Side chain swaps in a nanobody against a Herpetosiphon anti-sigma factor

The target is a putative anti-sigma regulatory factor, a serine/threonine protein kinase, from Herpetosiphon.

Target sequence, possibly a single domain: MVDIVIPARIDLLVEIASTVRRFLQTLPIIEQHPQLIYNIELAVHEICTNIITHAYEFNNAGSIAINVRFYSLTNQLEINIYDWGKPFYADQRRLPDLEHGQEGGYGLFIVEQVLDSLCYRRTATGNHWQLIKQLGATYEHC

Starting nanobody, numbered sequentially along the chain: DVQLQESGGGLVQAGGSLRLSCAASGSTSDIFAMGWWRQAPGKEREFVARIIFESYTELADSVKGRFTISIDSAENTLALQMNRLKPEDTAVYYCFAVSYRDYWGQGTQVTVSS

Modelled complex:
């Protein structure tokens, strides 16, 4: 697994993408599914852009924490993204982000199309986004 | 589940120092962040400090330069060093830990007299 924390700044998103790519490239299963690297990077980018623009509203004083885990028994990738910004309002959680005014984000609709699961949870202190992607086959009938 | 136990609170004169501790026990392997919030009488609970992945620290603007947050990974213990205390720092201080949910301690009272 890998952990990364950055200030919530658009110019630092490349560091997240590089870290995620390097982790995925260590997984033997990814050689059979190279397109997944692009889709996973895109999903992480869109979530982090949403955090910067909506949760922090471009207040660069906040941070984004990311944990990436791979479960080899199920070939499941789990990415957890945390911030301490404003809550994501319920009427916006599952809708595409149709606003194109920032760094060219395509919204959460694209994220939901490339992942197997996207879950959002608000706690008393922060926001948690859980991204799940199946990278390969699992054992049948378990 | 995670259990959090704060200690080190008390009464101190303005300009003095206190060190708060928070011991974490239980299912602690998935904790990715720990820190402190405080609540003064009649006010909402406010963020004080956190440490993320045992290395990245953030402090509220009101305590920068006076407070330091640290973690002892061997003892699984969070510490808040509070220096140059002011009466405005008087509050109940709550340890918190984050994993798949938030966990809170019961709080420890810090009182700063003038």
């Amino acid at each position: 697994m890998v952990d990364i924390v950055i200030p919530a700044r658009i110019d630092l998103l490349v560091e997240i993408a590089s870290t995620v790519r390097r982790f995925l490239q260590t997984l033997p299963i990814i050689e059979q599914h190279p397109q997944l690297i692009y889709n996973i990077e895109l999903a992480v980018h869109e979530i982090c852009t949403n955090i910067i623009t909506h949760a922090y509203e471009f207040n660069n004083a906040g941070s984004i924490a990311i944990n990436v885990r791979f479960y080899s028994l199920t070939n499941q990738l789990e990415i957890n993204i945390y911030d301490w910004g404003k809550p994501f309002y319920a009427d916006q959680r599952r809708l595409p982000d149709l606003e194109h005014g920032q760094e060219g984000g395509y919204g959460l609709f694209i994220v939901e199309q490339v992942l197997d699961s996207l879950c959002y949870r608000r706690t008393a202190t922060g926001n948690h986004w859980q991204l799940i992607k199946q990278l390969g086959a699992t054992y049948e009938h378990c | 589940d995670v259990q959090l136990q704060e200690s080190g609170g008390g009464l101190v004169q303005a300009g003095g120092s206190l060190r708060l501790s928070c011991a974490a026990s239980g299912s602690t392997s998935d904790i990715f962040a720990m820190g402190w919030w405080r609540q003064a009488p009649g006010k909402e609970r406010e963020f004080v400090a956190r440490i993320i992945f045992e290395s990245y620290t953030e402090l509220a603007d009101s305590v920068k330069g006076r407070f330091t947050i640290s973690i002892d990974s061997a003892e699984n213990t969070l510490a808040l060093q509070m220096n140059r205390l002011k009466p405005e720092d008087t509050a109940v201080y709550y340890c918190f830990a984050v994993s798949y949910r938030d966990y809170w301690g019961q709080g420890t009272q810090v009182t700063v007299s003038s």

Every structure and every change in binding described here comes from a computational model, with nothing measured in the lab.

1. Carrying R50K, the complex with the target is predicted to be less stable than the running best, which is the starting design. R50, in the binder's CDR2 loop, rests against the target's W84. Lysine keeps that contact and the positive charge, although the binder's D102 stops packing against the target's T125. Arginine's flat guanidinium group may suit the tryptophan ring better than lysine's small amine does.

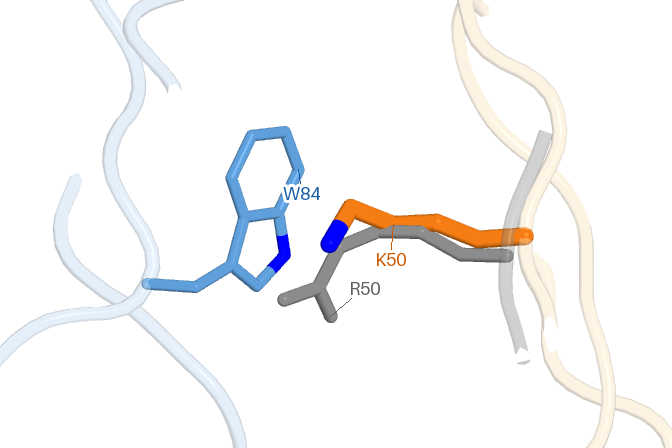
R50K beside the target's W84, with the old side chain in gray, the new one in orange and the target in blue. Only one of the repeated predictions is pictured each time, with dashes for its possible hydrogen bonds; some don't hold up in repeat predictions, and the text doesn't count them.

2. Introducing F53Y into the binder keeps its predicted affinity about the same. F53, also in CDR2, lies across the target's strand residues D3, I4, V5, A65 and I66. Tyrosine still covers D3, V5 and A65, loses I4, and replaces the packing against I66 with a hydrogen bond to its backbone. The exchange seems roughly even, and the running best keeps F53.

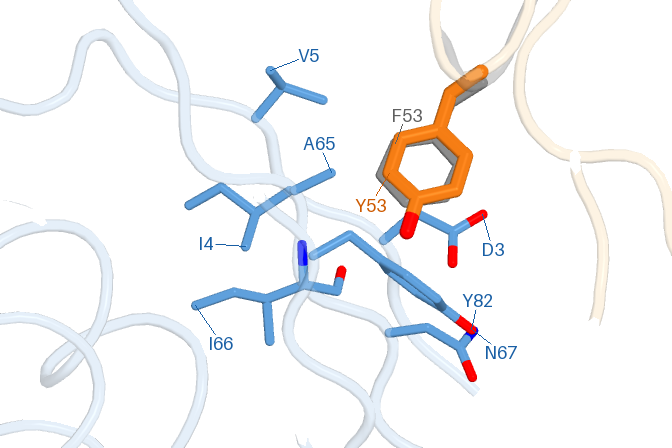
F53Y among the target's D3, I4, V5, A65 and I66.

3. Y100F/D102N appears to impair predicted binding severely. Both swaps are in CDR3, where Y100 only grazes the target's R121, while D102 packs against and hydrogen bonds to the target's T123 and T125 and also bonds to the backbone of A124 and T125. The model cannot place this candidate reliably, so there are no new contacts to read. Disturbing the aspartate's network is a plausible cause, but the two swaps are not separated here.

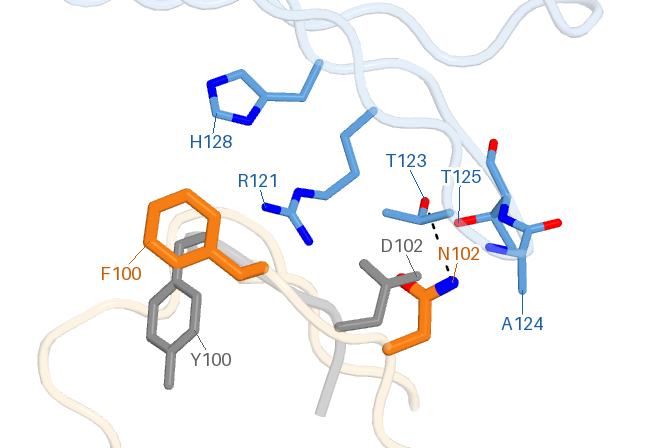
Y100F/D102N with the target's R121, T123, A124, T125 and H128.

4. With R50G, the modelled complex looks far less stable than the running best. Glycine has no side chain to lay against the target's W84, and the binder shifts. Its W37 and F96 now reach the target's A124, and its E58 meets W84. Meanwhile, binder residues F32, W37 and I52 let go of the target's W84, T125 and V5, respectively. The arginine probably helps set how the whole binder sits.

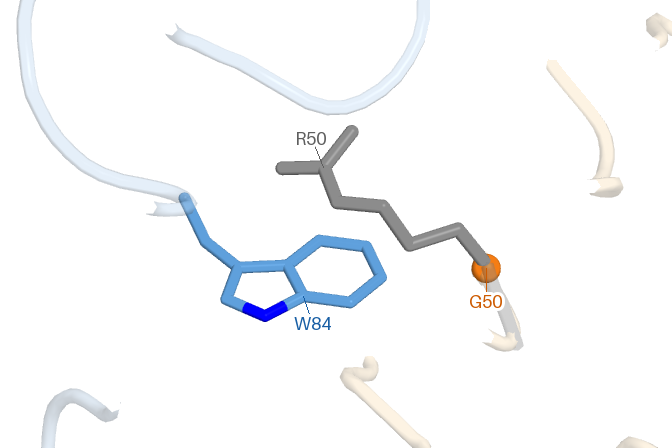
R50G near the target's W84, with the old binder laid onto the new pose.

5. Putting R50L into the binder sharply lowers its computed affinity. Leucine offers a hydrophobic side chain where arginine meets the target's W84, yet no dependable binding arrangement emerges. Contacts therefore cannot explain the loss, but a short, branched hydrocarbon seems a poor substitute for arginine's long reach and flat, charged tip.

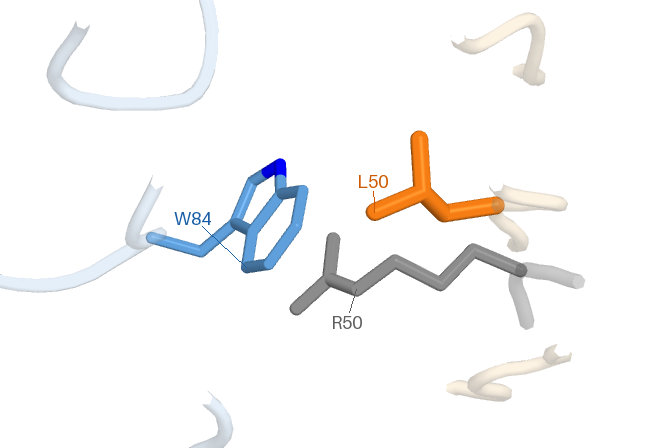
R50L next to the target's W84.

6. Y100E appears to have essentially no effect on predicted binding. The CDR3 tyrosine makes only glancing contact with the target's R121, and the glutamate candidate forms a backbone hydrogen bond to that residue. An acid near an arginine might suggest a salt bridge, but none shows up. The side chain at position 100 seems to matter little in this setting, and Y100 stays.

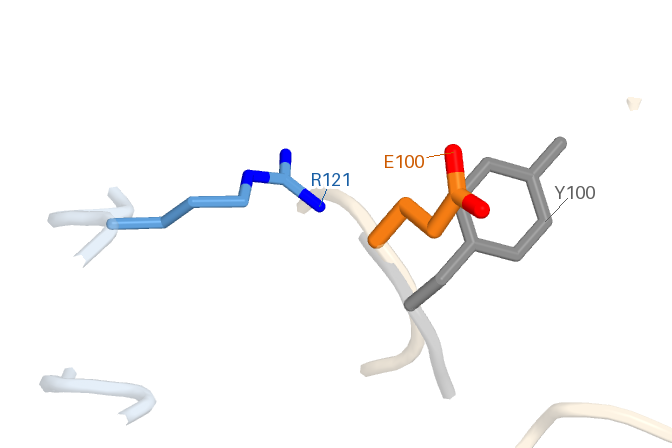
Y100E alongside the target's R121.

7. Carrying E58N, the complex is computed to be less stable than the running best. E58, in CDR2, hydrogen bonds to the target's S63, and so does asparagine, so the contacts alone do not account for the drop. Glutamate is longer and negatively charged, which may make it a better placed, stronger acceptor for the serine.

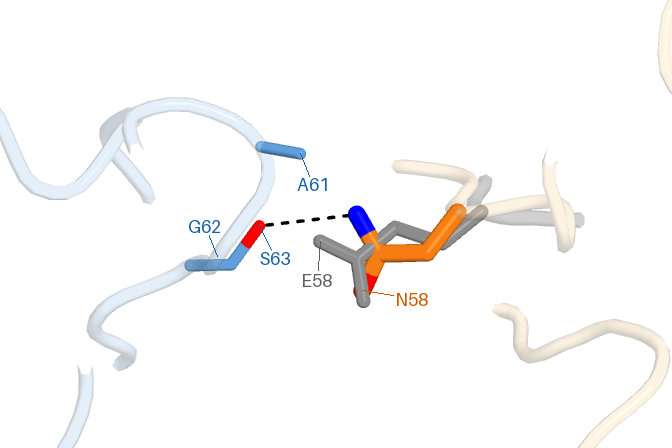
E58N facing the target's A61, G62 and S63.

8. Introducing I52V leaves the binder's expected affinity about where it is. In CDR2, I52 touches both V5 and W84 of the target. Valine, one carbon smaller, reaches only V5, but the binder's A33 and V98 now pack against W84. Those neighbours may make up for the lost contact. With nothing gained overall, I52 remains.

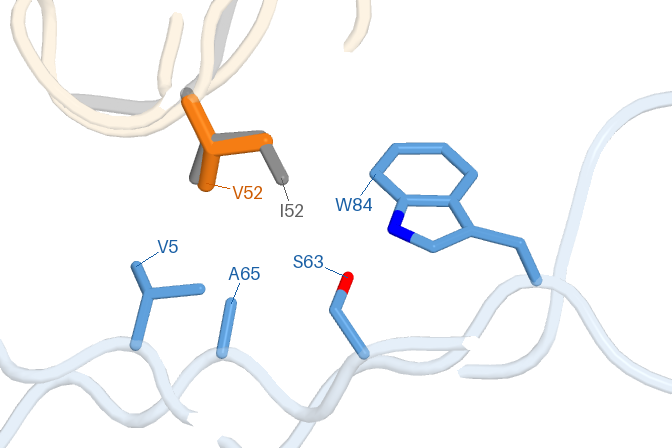
I52V with the target's V5, S63, A65 and W84.

9. E58G is predicted to weaken binding greatly. The swap removes the side chain that hydrogen bonds to the target's S63, and the model no longer settles on a trustworthy complex. Since asparagine keeps the bond and costs less, a polar link here looks important. Glycine's flexibility could also loosen this stretch of the binder.

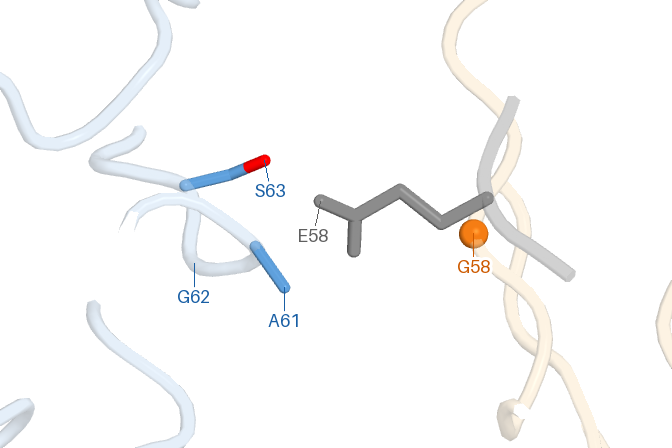
E58G near the target's A61, G62 and S63.

10. With A33E/Y56K, the predicted complex is more stable than the running best, and both swaps carry forward. In CDR1, A33 hardly reaches the target's W84, whereas glutamate packs against it and hydrogen bonds to both W84 and T125. In CDR2, lysine keeps the tyrosine's contact with the target's V5. The binder also repositions, bringing its F96 onto the target's T125 and its V98 onto T123, while its S99 makes a backbone hydrogen bond to R121. The binder's I52 leaves V5, and its D102 gives up hydrogen bonds to T123 and the T125 backbone. The new glutamate bonds are an appealing explanation, but the gain belongs to the pair.

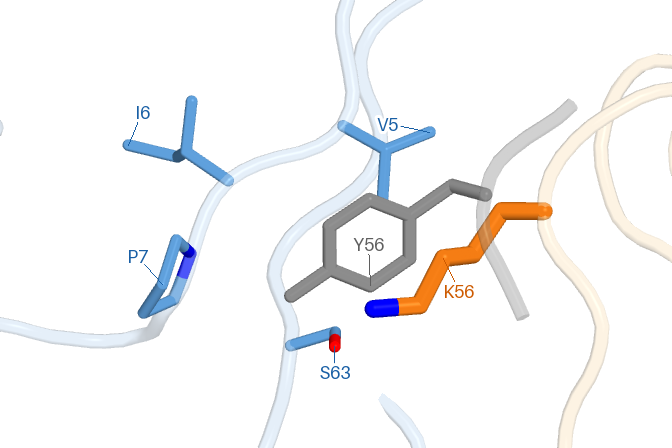
Y56K beside the target's V5, I6, P7 and S63.

11. Introducing F53L into this new running best lowers its predicted affinity steeply. The phenylalanine here covers the target's D3, V5, A65, I66 and N67, while leucine holds only D3 and V5. The binder's I52 regains V5 and its K56 bonds to the target's S63, without making up the difference. Given that tyrosine is tolerated in the earlier candidate, this patch of strands seems to need a broad aromatic ring.

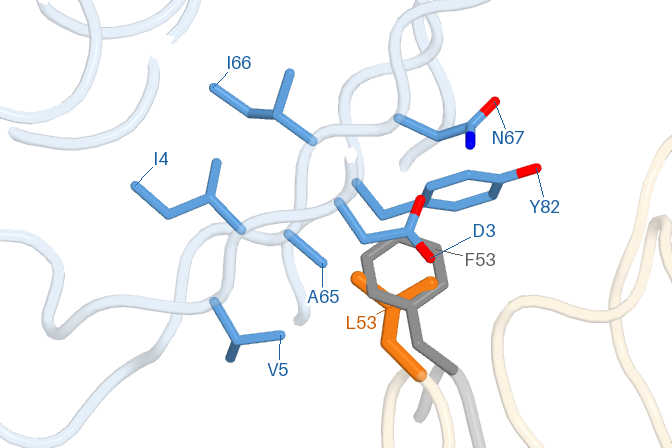
F53L against the target's D3, V5, A65, I66 and N67.

12. S99R appears to do major harm to modelled binding. This CDR3 position keeps its backbone hydrogen bond to the target's R121, but the neighbouring binder residue Y100 loses the hydrogen bond and packing it has with the target's E78 in the running best. A bulky positive side chain close to R121 may bring repulsion or crowding that displaces the loop.

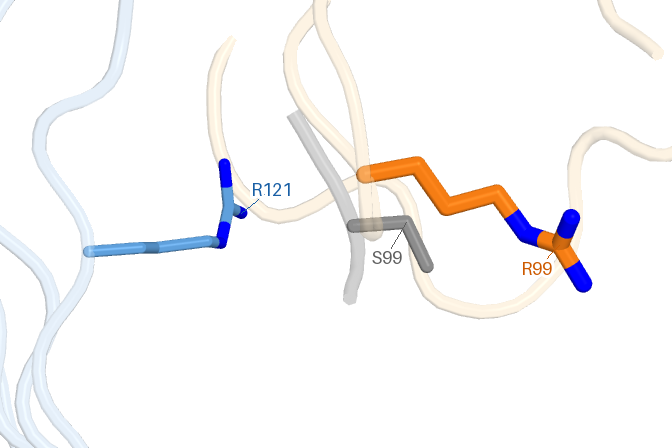
S99R next to the target's R121.

13. Carrying F32Y, the complex is predicted to be more stable, and this candidate becomes the running best. In CDR1, phenylalanine packs against the target's N67, R69 and Y82, while tyrosine retains only Y82. The binder's Y100 also parts from the target's E78, and its D102 loses a salt bridge to the target's R121. These losses do not explain the gain, though a hydroxyl may suit the fairly polar surroundings. They also suggest that losing E78 is not enough to explain the S99R result.

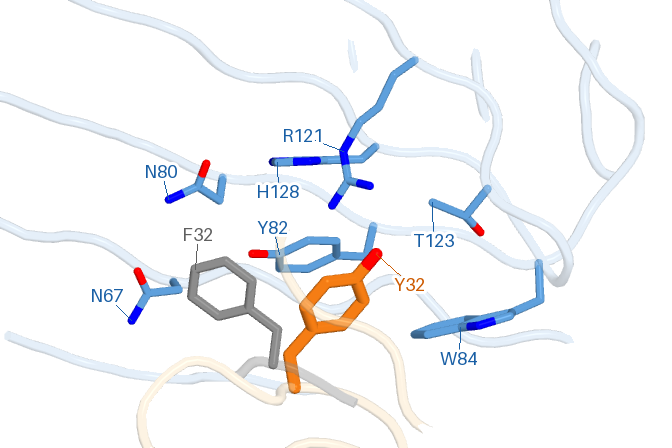
F32Y among the target's N67, N80, Y82, W84 and R121.

14. Adding V98G to the binder raises its computed affinity, and the swap joins the running best. The CDR3 valine leans on the target's T123, whereas glycine has no consistent contact with the target. The gains come elsewhere, as binder residues Y32, I52 and K56 pack against the target's W84, V5 and P7, respectively. Removing a branched side chain may give the other loops room to settle closer.

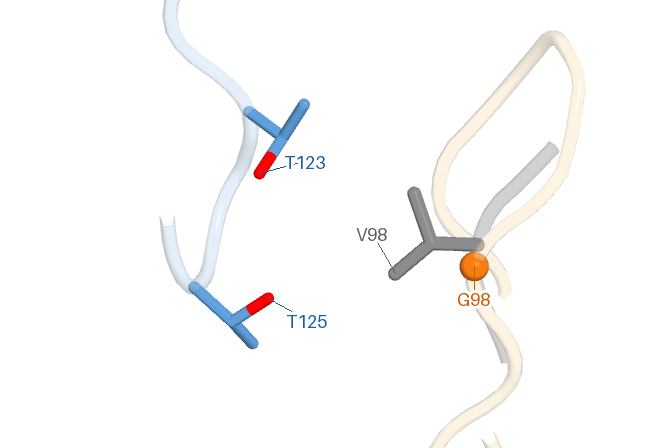
V98G near the target's T123 and T125.

15. R50L, now made in the updated binder, is predicted to impair binding heavily. This time leucine does pack against the target's W84, but the binder's Y32 and E33 stop doing so, and its I52 comes away from the target's V5. E33 picks up packing against the target's T125 instead. Simply touching W84 seems insufficient, and arginine may also support the arrangement around it. R50 stays.

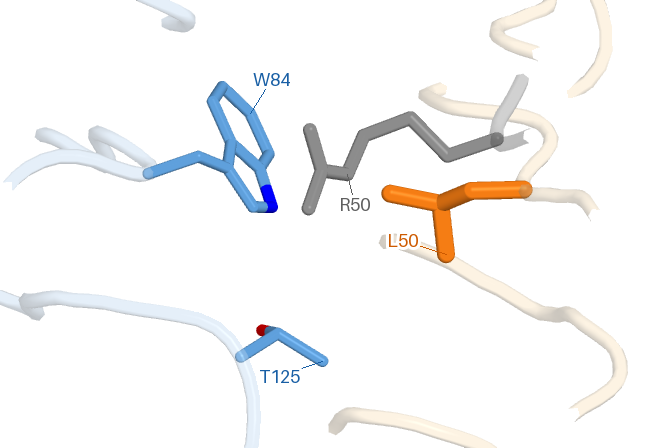
R50L with the target's W84 and T125.

16. With E33R, the modelled complex appears much less stable than the running best. Glutamate packs against the target's W84 and hydrogen bonds to W84 and T125, while the arginine candidate cannot be positioned with any certainty. Arginine is larger, oppositely charged and a hydrogen bond donor, so it probably fits poorly in a spot that accommodates a small alanine or an accepting carboxylate. E33 is kept.

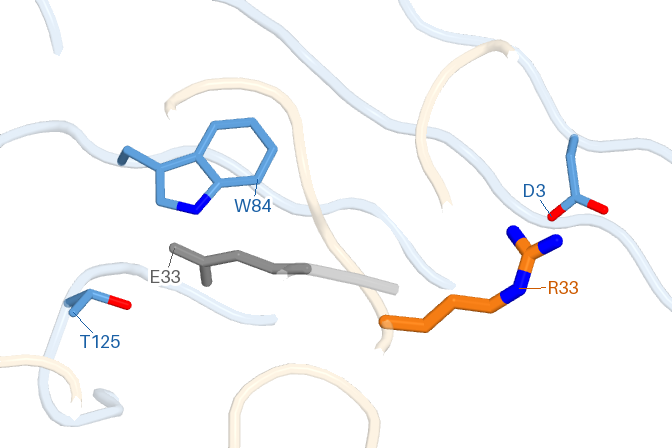
E33R beside the target's D3, W84 and T125.

The best design overall is candidate 14, which carries F32Y/A33E/Y56K/V98G. It is predicted to bind far better than the starting nanobody, and its interface is modelled with confidence.

Final sequence: DVQLQESGGGLVQAGGSLRLSCAASGSTSDIYEMGWWRQAPGKEREFVARIIFESKTELADSVKGRFTISIDSAENTLALQMNRLKPEDTAVYYCFAGSYRDYWGQGTQVTVSS

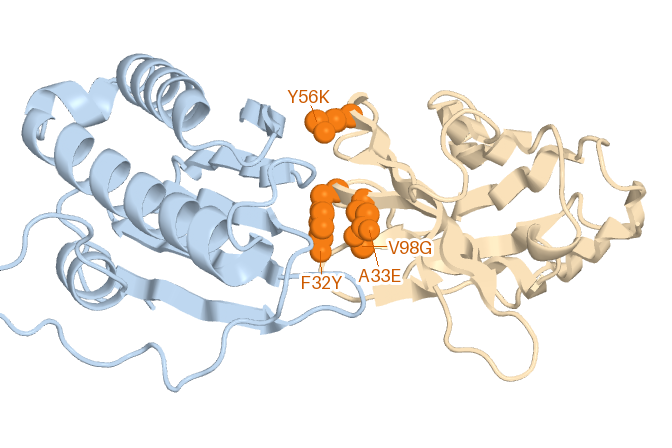
The whole final complex, with the target in pale blue, the binder in pale orange and the side chains that differ from the start as orange spheres.

The predictions favor a binder that surrounds the target's W84 and covers the nearby strands. On the binder, that means arginine at 50, an aromatic ring at 53, and glutamate at 58 to hydrogen bond with the target's S63. Position 52 accepts isoleucine or valine, and tyrosine is preferred to phenylalanine at 32. Glutamate at 33, linking the target's W84 and T125, is favored together with lysine at 56, though their separate shares are unknown.

Around that core, the binder's D30 pairs with the target's R69, and its W37, F96, D102 and W104 hold the target's loop from T123 to T125. None of these is changed alone, so their roles rest mainly on the modelled contacts. Nearby, glycine at binder position 98 does better than valine despite touching less.

The predictions argue against lysine, leucine or glycine at binder position 50, leucine at 53, asparagine or glycine at 58, arginine at 33 or 99, and the combined Y100F/D102N swap.